# Mutating a minibinder against a bacterial JAB domain protein

The target was a bacterial JAB domain-containing protein, possibly one domain of a longer chain. Its binding site combined aromatic and aliphatic side chains with charged helix and loop residues.

Target sequence: MSAALILRHPFHEGARILIEPFVLLTLMDFRQTDPAAPESGGILLGYRRGMHLHVSMVTTPQPGDIQHRYGFRRQAHGHQKIALDLWKAERETMDYLGEWHTHPEAAPTPSPIDTGEWRKICAKKSESMMFLILGTRNVLWVGAGRRGELRGETADVPSGSGTE

Starting minibinder, 74 residues: DDDDDDERRRREEEIEDILSDIFQAVIDNYEETGDREALEAAKRQLLDMLRNLNGDAYASVLYFYFFKIARLLA

Computed backbone of the complex, before any changes:
């Protein structure tokens, strides 16, 4: 049984970030543990409950996406189709929270390119955006962006069965 | 071709800013006046843009505003 990851929101005291076990398990399938494994990524979906952020679903690499060892770019309509289908299936209540990708290092941190892009994404938005990076040893960098400021921390992904 | 990549990124950022300004203005007007008709039109426009998006340029702006406007209309 996998456990959820719960963290404090970096900008709103008293608020939490919750990442469901299903999301964590899905991300772990894309770890860059093989030397040839490409960077993977997608978008984060779930709910905004006041200042709390609840990640309940993600999209994963789709046909047509561009994947390299050190780069991922969403190209395909598949991500938007999945997001819209889930939104409809959840009676139009699901929200877009941000994006995720993988890094080939054990304890991931955002690159300068990641930082620059994510600060721009959150610069003019009134709501916090989430950004996740999964490393190779089940370490997750969990970040949030607000008004052009990015803050994050690493966390160990709970290993529900002890298979790590 | 670093110069070409830099110029493309700059253009994409300009488009993101313009789209943000447009859709935020629609939201601001709705919050001030209650004009649901303009907000519904923006939602349809965003949906069409998402369905026709090639690549990932400015996609995050489209996702952000589509889902936000959908919540406001719910």
């Amino acid at each position: 049984m996998s456990a959820a990851l719960i963290l404090r929101h970096p900008f709103h005291e008293g608020a939490r970030i919750l990442i469901e076990p299903f999301v964590l398990l899905t991300l772990m399938d894309f770890r860059q543990t093989d030397p040839a494994a490409p960077e993977s990524g997608g978008i984060l979906l779930g709910y905004r409950r006041g200042m709390h952020l609840h990640v309940s679903m993600v999209t994963t690499p789709q046909p047509g996406d561009i994947q390299h060892r050190y780069g991922f770019r969403r190209q395909a309509h598949g991500h938007q189709k999945i997001a819209l289908d889930l939104w409809k299936a959840e009676r139009e209540t699901m929200d877009y929270l941000g994006e995720w990708h993988t890094h080939p290092e054990a304890a991931p941190t955002p690159s300068p390119i990641d930082t620059g892009e994510w600060r721009k994404i959150c610069a003019k938005k009134s709501e916090s955006m989430m950004f996740l990076i999964l490393g190779t040893r089940n370490v997750l960098w969990v970040g949030a962006g607000r008004r052009g400021e990015l803050r994050g921390e690493t966390a160990d992904v709970p290993s529900g069965s002890g298979t790590e | 071709d670093d110069d070409d990549d830099d110029e493309r990124r700059r253009r994409e950022e300009e488009i993101e800013d313009i789209l943000s300004d447009i859709f935020q203005a629609v939201i601001d007007n709705y919050e001030e006046t209650g004009d649901r008709e303009a907000l519904e039109a923006a939602k349809r426009q965003l949906l069409d843009m998402l369905r026709n998006l090639n690549g990932d340029a400015y996609a995050s702006v489209l996702y952000f505003y589509f889902f936000k406007i959908a919540r406001l209309l719910a």

All structures and binding changes here came from a model's assessment of each predicted interface, not from measurement.

The binder's third helix lay against target Gln80, Leu84, Trp87 and Tyr96, while its first formed salt bridges with target Lys120 and Lys124. Each round mutated the best binder so far, called the baseline.

## Round 1: Glu13→Arg/Leu50→Glu/Tyr63→Phe/Phe64→His

Binder Glu13 paired with target Lys120, and Leu50 grazed target Gln80. Binder Tyr63 and Phe64 both leaned on target Tyr96.

With these mutations in the binder, predicted affinity fell, and the baseline stayed. The model could not place the variant reliably. Arginine facing a lysine may have hurt, but the four effects could not be separated.

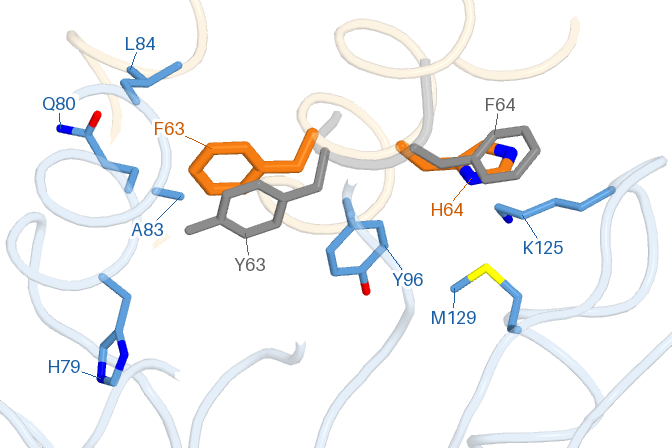
Tyr63→Phe/Phe64→His overlaid on the baseline pose, with old side chains gray, new ones orange, and target residues, including Gln80 and Tyr96, blue. Dashes in these pictures mark polar contacts in a single prediction; the text follows the consensus of the predictions, so the two can differ.

## Round 2: Glu13→Tyr/Lys43→Glu/Arg51→Asn/Phe66→Tyr

Binder Lys43 and Phe66 rested against target Trp87, Arg51 brushed target His77, and Glu13 held its salt bridge.

The model expected binding to fall, so the set was dropped. No dependable pose emerged. Losing the charge pair or disturbing the packing around Trp87 could have contributed.

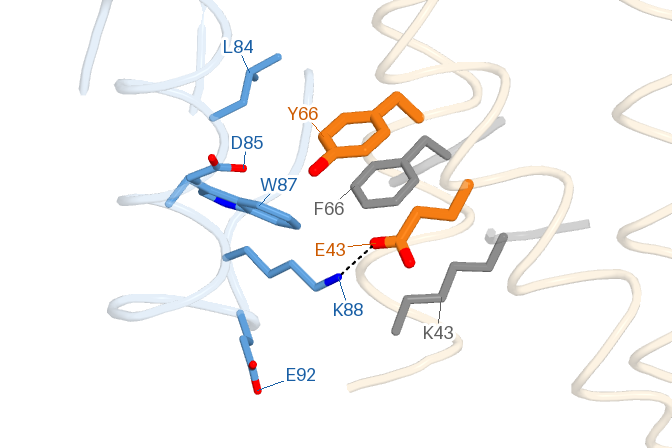
Phe66→Tyr/Lys43→Glu near target Leu84, Trp87 and Lys88.

## Round 3: Phe64→Arg/Phe67→Val

On helix 3, Phe64 touched target Tyr96, Lys125, Glu127 and Met129, while Phe67 met target Ala83, Trp87, Asp95 and Tyr96.

The model suggested that the pair hindered recognition, and it was discarded. Its placement was uncertain, but trading two rings for a charge and a small branched side chain probably cost hydrophobic packing.

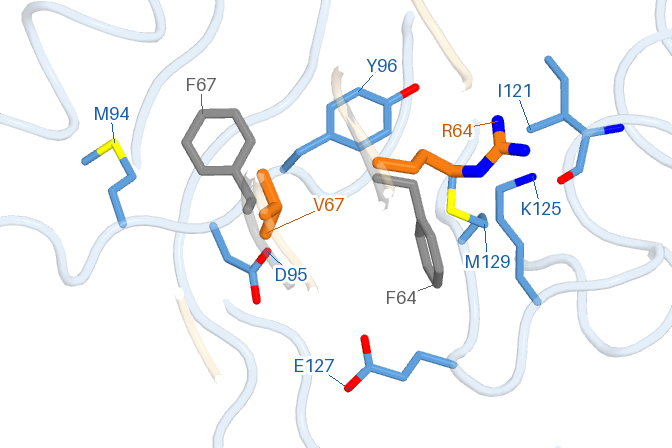
Phe64→Arg/Phe67→Val overlaid on the baseline pose beside target Tyr96 and Met129.

## Round 4: Phe64→Met

Binder Phe64, next to target Tyr96 and Met129, changed alone.

Placed in the baseline, methionine shifted predicted binding unfavorably and was not kept. There was no trustworthy pose to inspect. Since methionine is also hydrophobic, the position seemed to prefer a rigid, flat ring to a flexible chain.

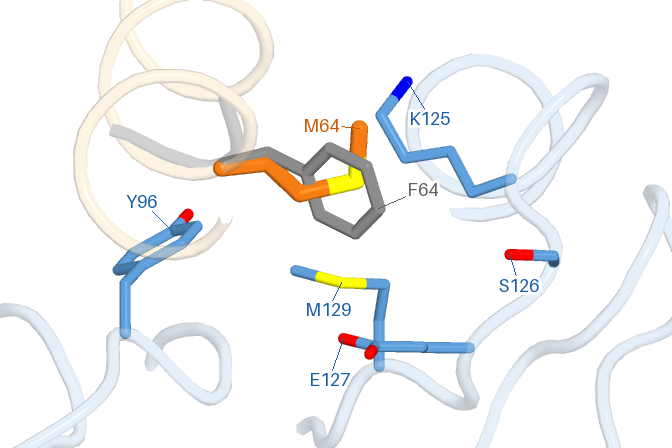
Phe64→Met among target Tyr96, Lys125, Glu127 and Met129.

## Round 5: Lys68→Arg

Lys68, on helix 3, hydrogen-bonded to target Ser126.

The variant's computed affinity roughly matched the baseline, so lysine stayed. Arginine only skimmed target Ser126 and Glu127, and binder Phe64 lost contact with target Met129. Keeping the positive charge may have made the swap tolerable.

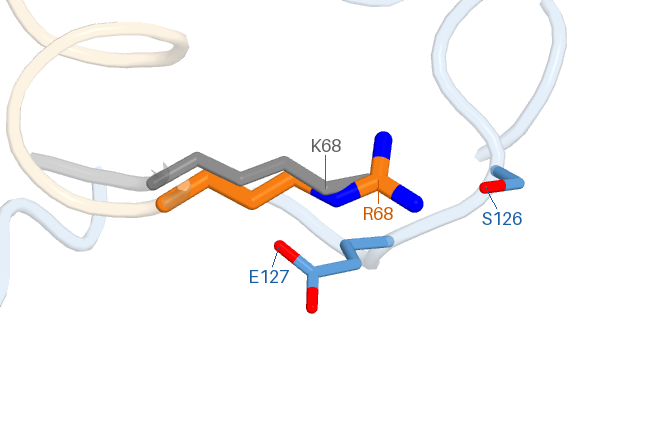
Lys68→Arg beside target Ser126 and Glu127.

## Round 6: Phe66→Ser/Phe67→Trp

Both binder rings pressed against target Trp87, with Phe66 also reaching target Leu84.

When this pair went in, predicted affinity dropped, and the baseline stood. The model found no convincing arrangement. Serine may have left a hydrophobic patch uncovered, or tryptophan may have been too bulky.

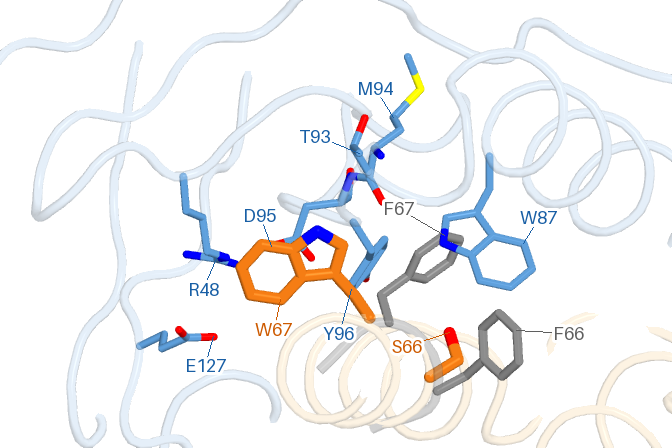
Phe66→Ser/Phe67→Trp overlaid on the baseline pose near target Trp87, Met94 and Tyr96.

## Round 7: Tyr63→Phe/Phe67→Trp

Binder Tyr63 nestled against target Ile43, Gln80 and Tyr96 and hydrogen-bonded to the Gln80 backbone. One turn along, Phe67 met target Trp87 and Tyr96.

Binding was expected to weaken, and neither mutation was kept. The pose was again unresolved. A second setback involving tryptophan suggested crowding at position 67, though that mutation was never tested alone.

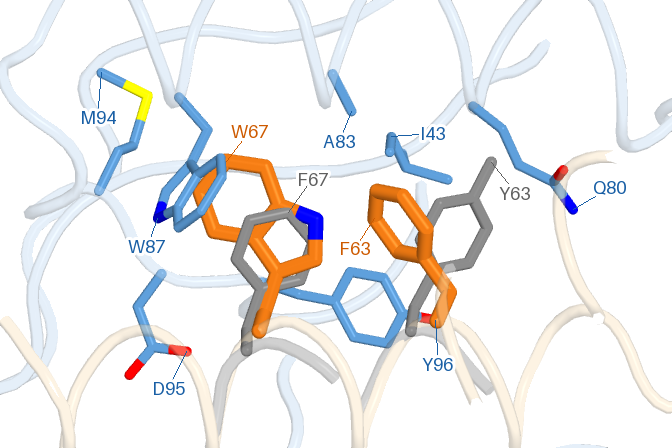
Tyr63→Phe/Phe67→Trp with target Ile43, Gln80, Trp87 and Tyr96.

## Round 8: Ala70→Gln

Ala70, near the end of helix 3, sat against target Trp87.

The model indicated that glutamine impaired recognition, so alanine remained. Without a reliable pose the cause was uncertain, but a longer, polar side chain probably fitted poorly where a methyl group had met the ring.

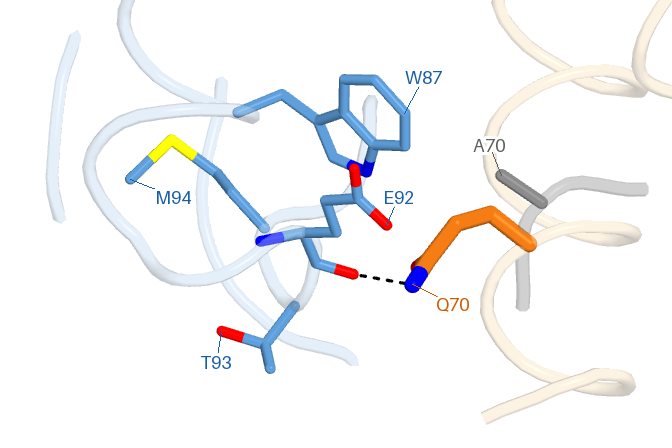
Ala70→Gln beside target Trp87 and Met94.

## Round 9: Asp21→Glu/Leu53→Asp

Asp21 on helix 1 formed a salt bridge with target Lys124. Leu53, in a binder loop, lightly touched target His77.

Together, the mutations left predicted binding about where it was and were not adopted. Glu21 lost the bridge, and Asp53 grazed target His77 and Gln80. Binder Leu50 gained packing with target Leu84, one of several shifts that may have balanced out.

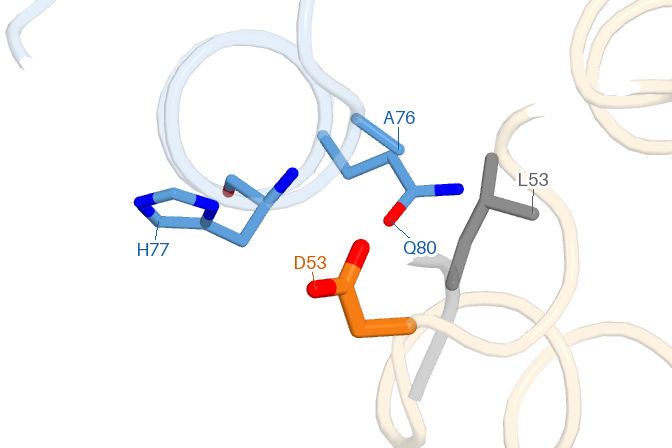
Leu53→Asp near target Ala76, His77 and Gln80.

## Round 10: Arg51→Gln/Phe64→Tyr

Arg51 on helix 2 just reached target His77, while Phe64 lay against the target stretch from Lys125 to Met129.

Computed affinity increased, making this variant the new baseline. Tyr64 kept that packing and added a hydrogen bond to the backbone of target Glu127, whereas Gln51 made only glancing contacts. Binder Arg9 also paired with target Glu117, though Lys68 lost its bond to target Ser126. Adding a hydroxyl while preserving the ring was a plausible explanation, but it was not isolated.

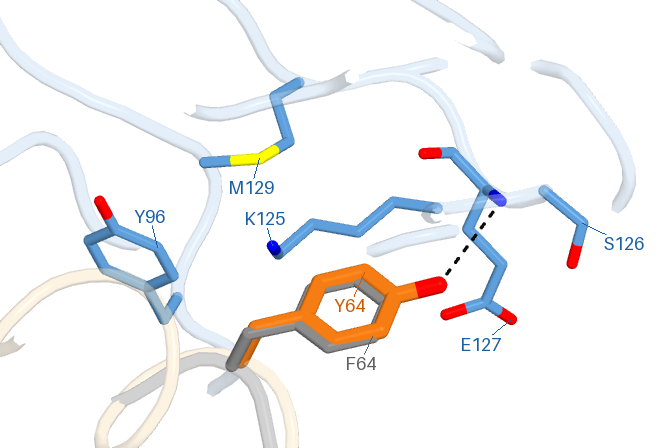
Phe64→Tyr among target Lys125, Glu127 and Met129.

## Round 11: Asn54→Asp/Tyr63→Leu

In the binder loop, Asn54 hydrogen-bonded to target His77. Tyr63 still met target Ile43, Gln80 and Tyr96.

With both mutations in, predicted affinity held, and the baseline was unchanged. Asp54 made no lasting contact, but Leu63 still touched target Gln80 and Tyr96, and binder Ser60 gained a hydrogen bond to the latter. Hydrophobic bulk seemed to matter more than the hydroxyl at position 63.

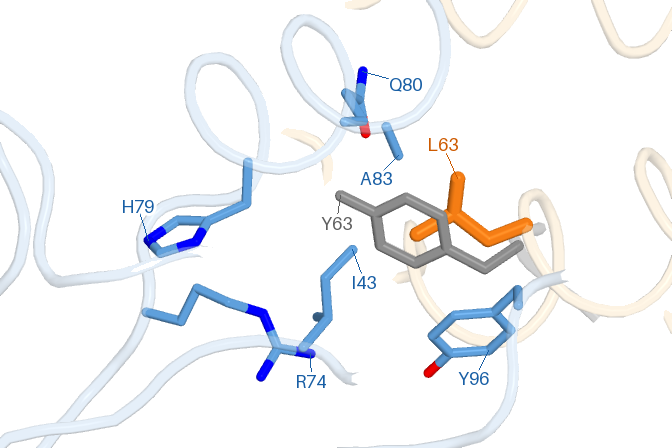
Tyr63→Leu with target Ile43, Gln80 and Tyr96.

## Round 12: Leu53→Arg/Asp56→Gly

The backbone of binder Leu53 hydrogen-bonded to target His77 and Gln80, and Asp56 formed a salt bridge with target Arg74.

The model expected binding to hold, and the pair was set aside. Arg53 kept the backbone bond to Gln80, while Gly56 gave up the bridge. New backbone bonds from binder Gln51 and Gly55 may have compensated.

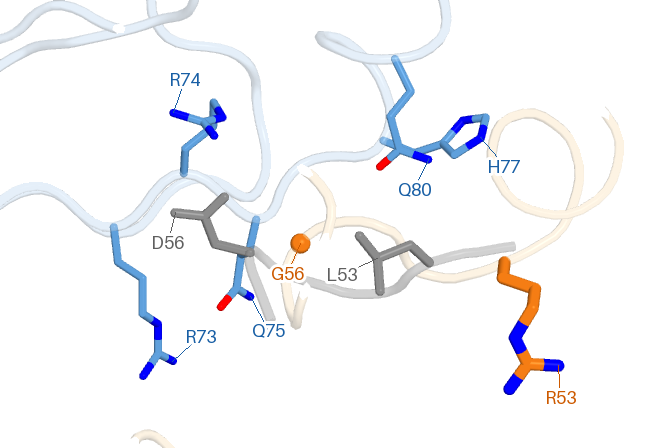
Leu53→Arg/Asp56→Gly near target Arg74, His77 and Gln80.

## Round 13: Ser20→Asp

Ser20, on helix 1, made only faint contact with target Lys124 and Lys125.

The model suggested that aspartate enhanced recognition, and it joined the baseline. Asp20 rested against Lys124 and formed a salt bridge with Lys125. A negative charge beside two lysines likely explained the gain, even though binder Asp56 lost its bridge to target Arg74.

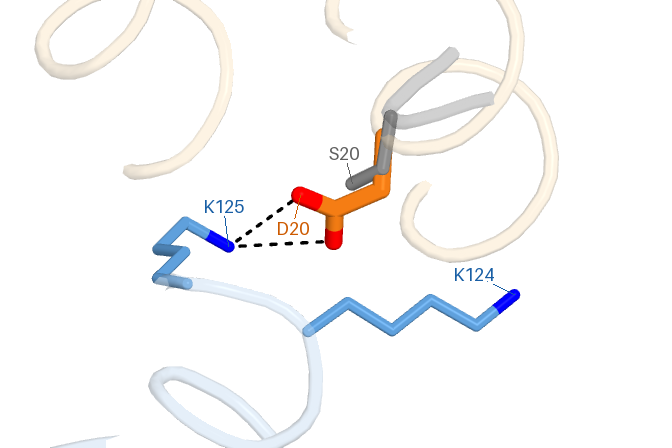
Ser20→Asp beside target Lys124 and Lys125.

## Round 14: Gln45→Glu/Asp56→Val

Neither Gln45 on helix 2 nor Asp56 in the binder loop now touched the target consistently.

Added to the baseline, the pair shifted predicted binding favorably and was carried forward. Neither new side chain made a stable contact, so direct interactions did not explain the result. Elsewhere, binder Glu12 paired with target Arg73 and Leu50 met target Leu84, perhaps reflecting a subtle repositioning.

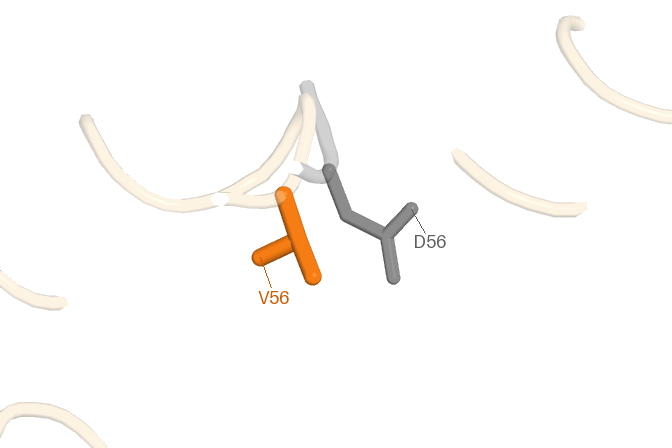
Asp56→Val, with no target residue close enough to draw.

## Round 15: Asn52→Asp/Gly55→Ser/Tyr63→Phe/Lys68→Arg

In the binder loop, Asn52 brushed target His77, and Gly55 shared a backbone hydrogen bond with target Gln75. On helix 3, Tyr63 bonded to the backbone of target Gln80, and Lys68 lay against target Glu127.

Computed affinity rose above the baseline, and all four were kept. Ser55 hydrogen-bonded to target Gln80, while Asp52 stayed peripheral. Phe63 lost its hydrogen bond but added packing with target Ala83. Arg68 bonded to target Ser126 and formed a salt bridge with Glu127. Lys68→Arg alone had been neutral, so any benefit from it probably depended on its new surroundings.

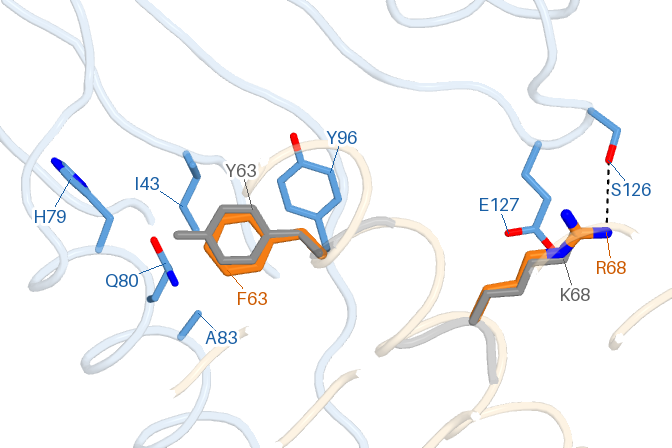
Tyr63→Phe/Lys68→Arg with target Gln80, Ala83, Ser126 and Glu127.

## Round 16: Glu13→Gln/Ser55→Arg

Binder Glu13 held a salt bridge to target Lys120, and Ser55 a hydrogen bond to target Gln80.

With these mutations, predicted affinity fell, and the baseline stayed. Gln13 still touched Lys120 but lost the charge pair. Arg55 only grazed Gln80, which also lost contacts with binder Leu50 and Ala59. Either disruption could have caused the decline.

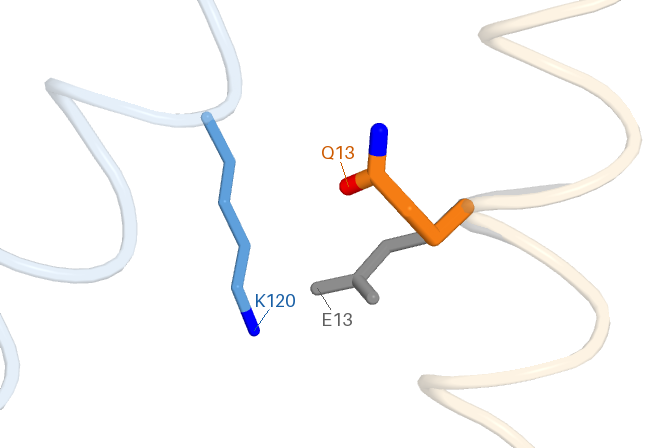
Glu13→Gln beside target Lys120.

## The final design

The best design came from round 15, with predicted binding far better than at the start. It carried Ser20→Asp/Gln45→Glu/Arg51→Gln/Asn52→Asp/Gly55→Ser/Asp56→Val/Tyr63→Phe/Phe64→Tyr/Lys68→Arg, and its interface was modelled with confidence.

Final sequence: DDDDDDERRRREEEIEDILDDIFQAVIDNYEETGDREALEAAKRELLDMLQDLNSVAYASVLFYYFFRIARLLA

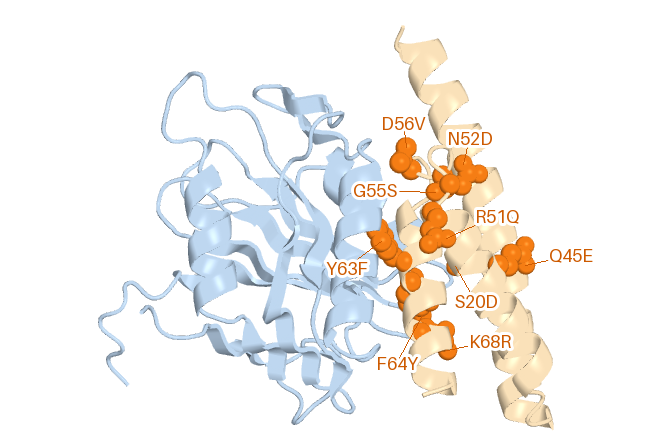
The final complex, with the target pale blue, the binder pale orange and mutated side chains as orange spheres.

## What this target wants from a binder

The predictions favored a hydrophobic face on helix 3 against target Leu84, Trp87 and Tyr96: phenylalanines at binder positions 66 and 67, a small alanine at 70, and a sizeable hydrophobic residue at 63. At 64, the best designs had tyrosine, whose ring packed while its hydroxyl could reach the target backbone.

Around that core, they favored complementary charges. Acidic binder residues at 13, 20 and 21 faced target Lys120, Lys125 and Lys124, while arginines at 9, 68 and 71 met the target's acidic Glu117, Glu127 and Asp95. The binder loop tolerated more variety, with Ser55 joining nearby Leu50 in holding target Gln80.

The clearest things to avoid were flexible methionine at 64 and larger, polar glutamine at 70. Evidence from combined mutations also argued against replacing the phenylalanines at 66 and 67 or removing the negative charge at 13.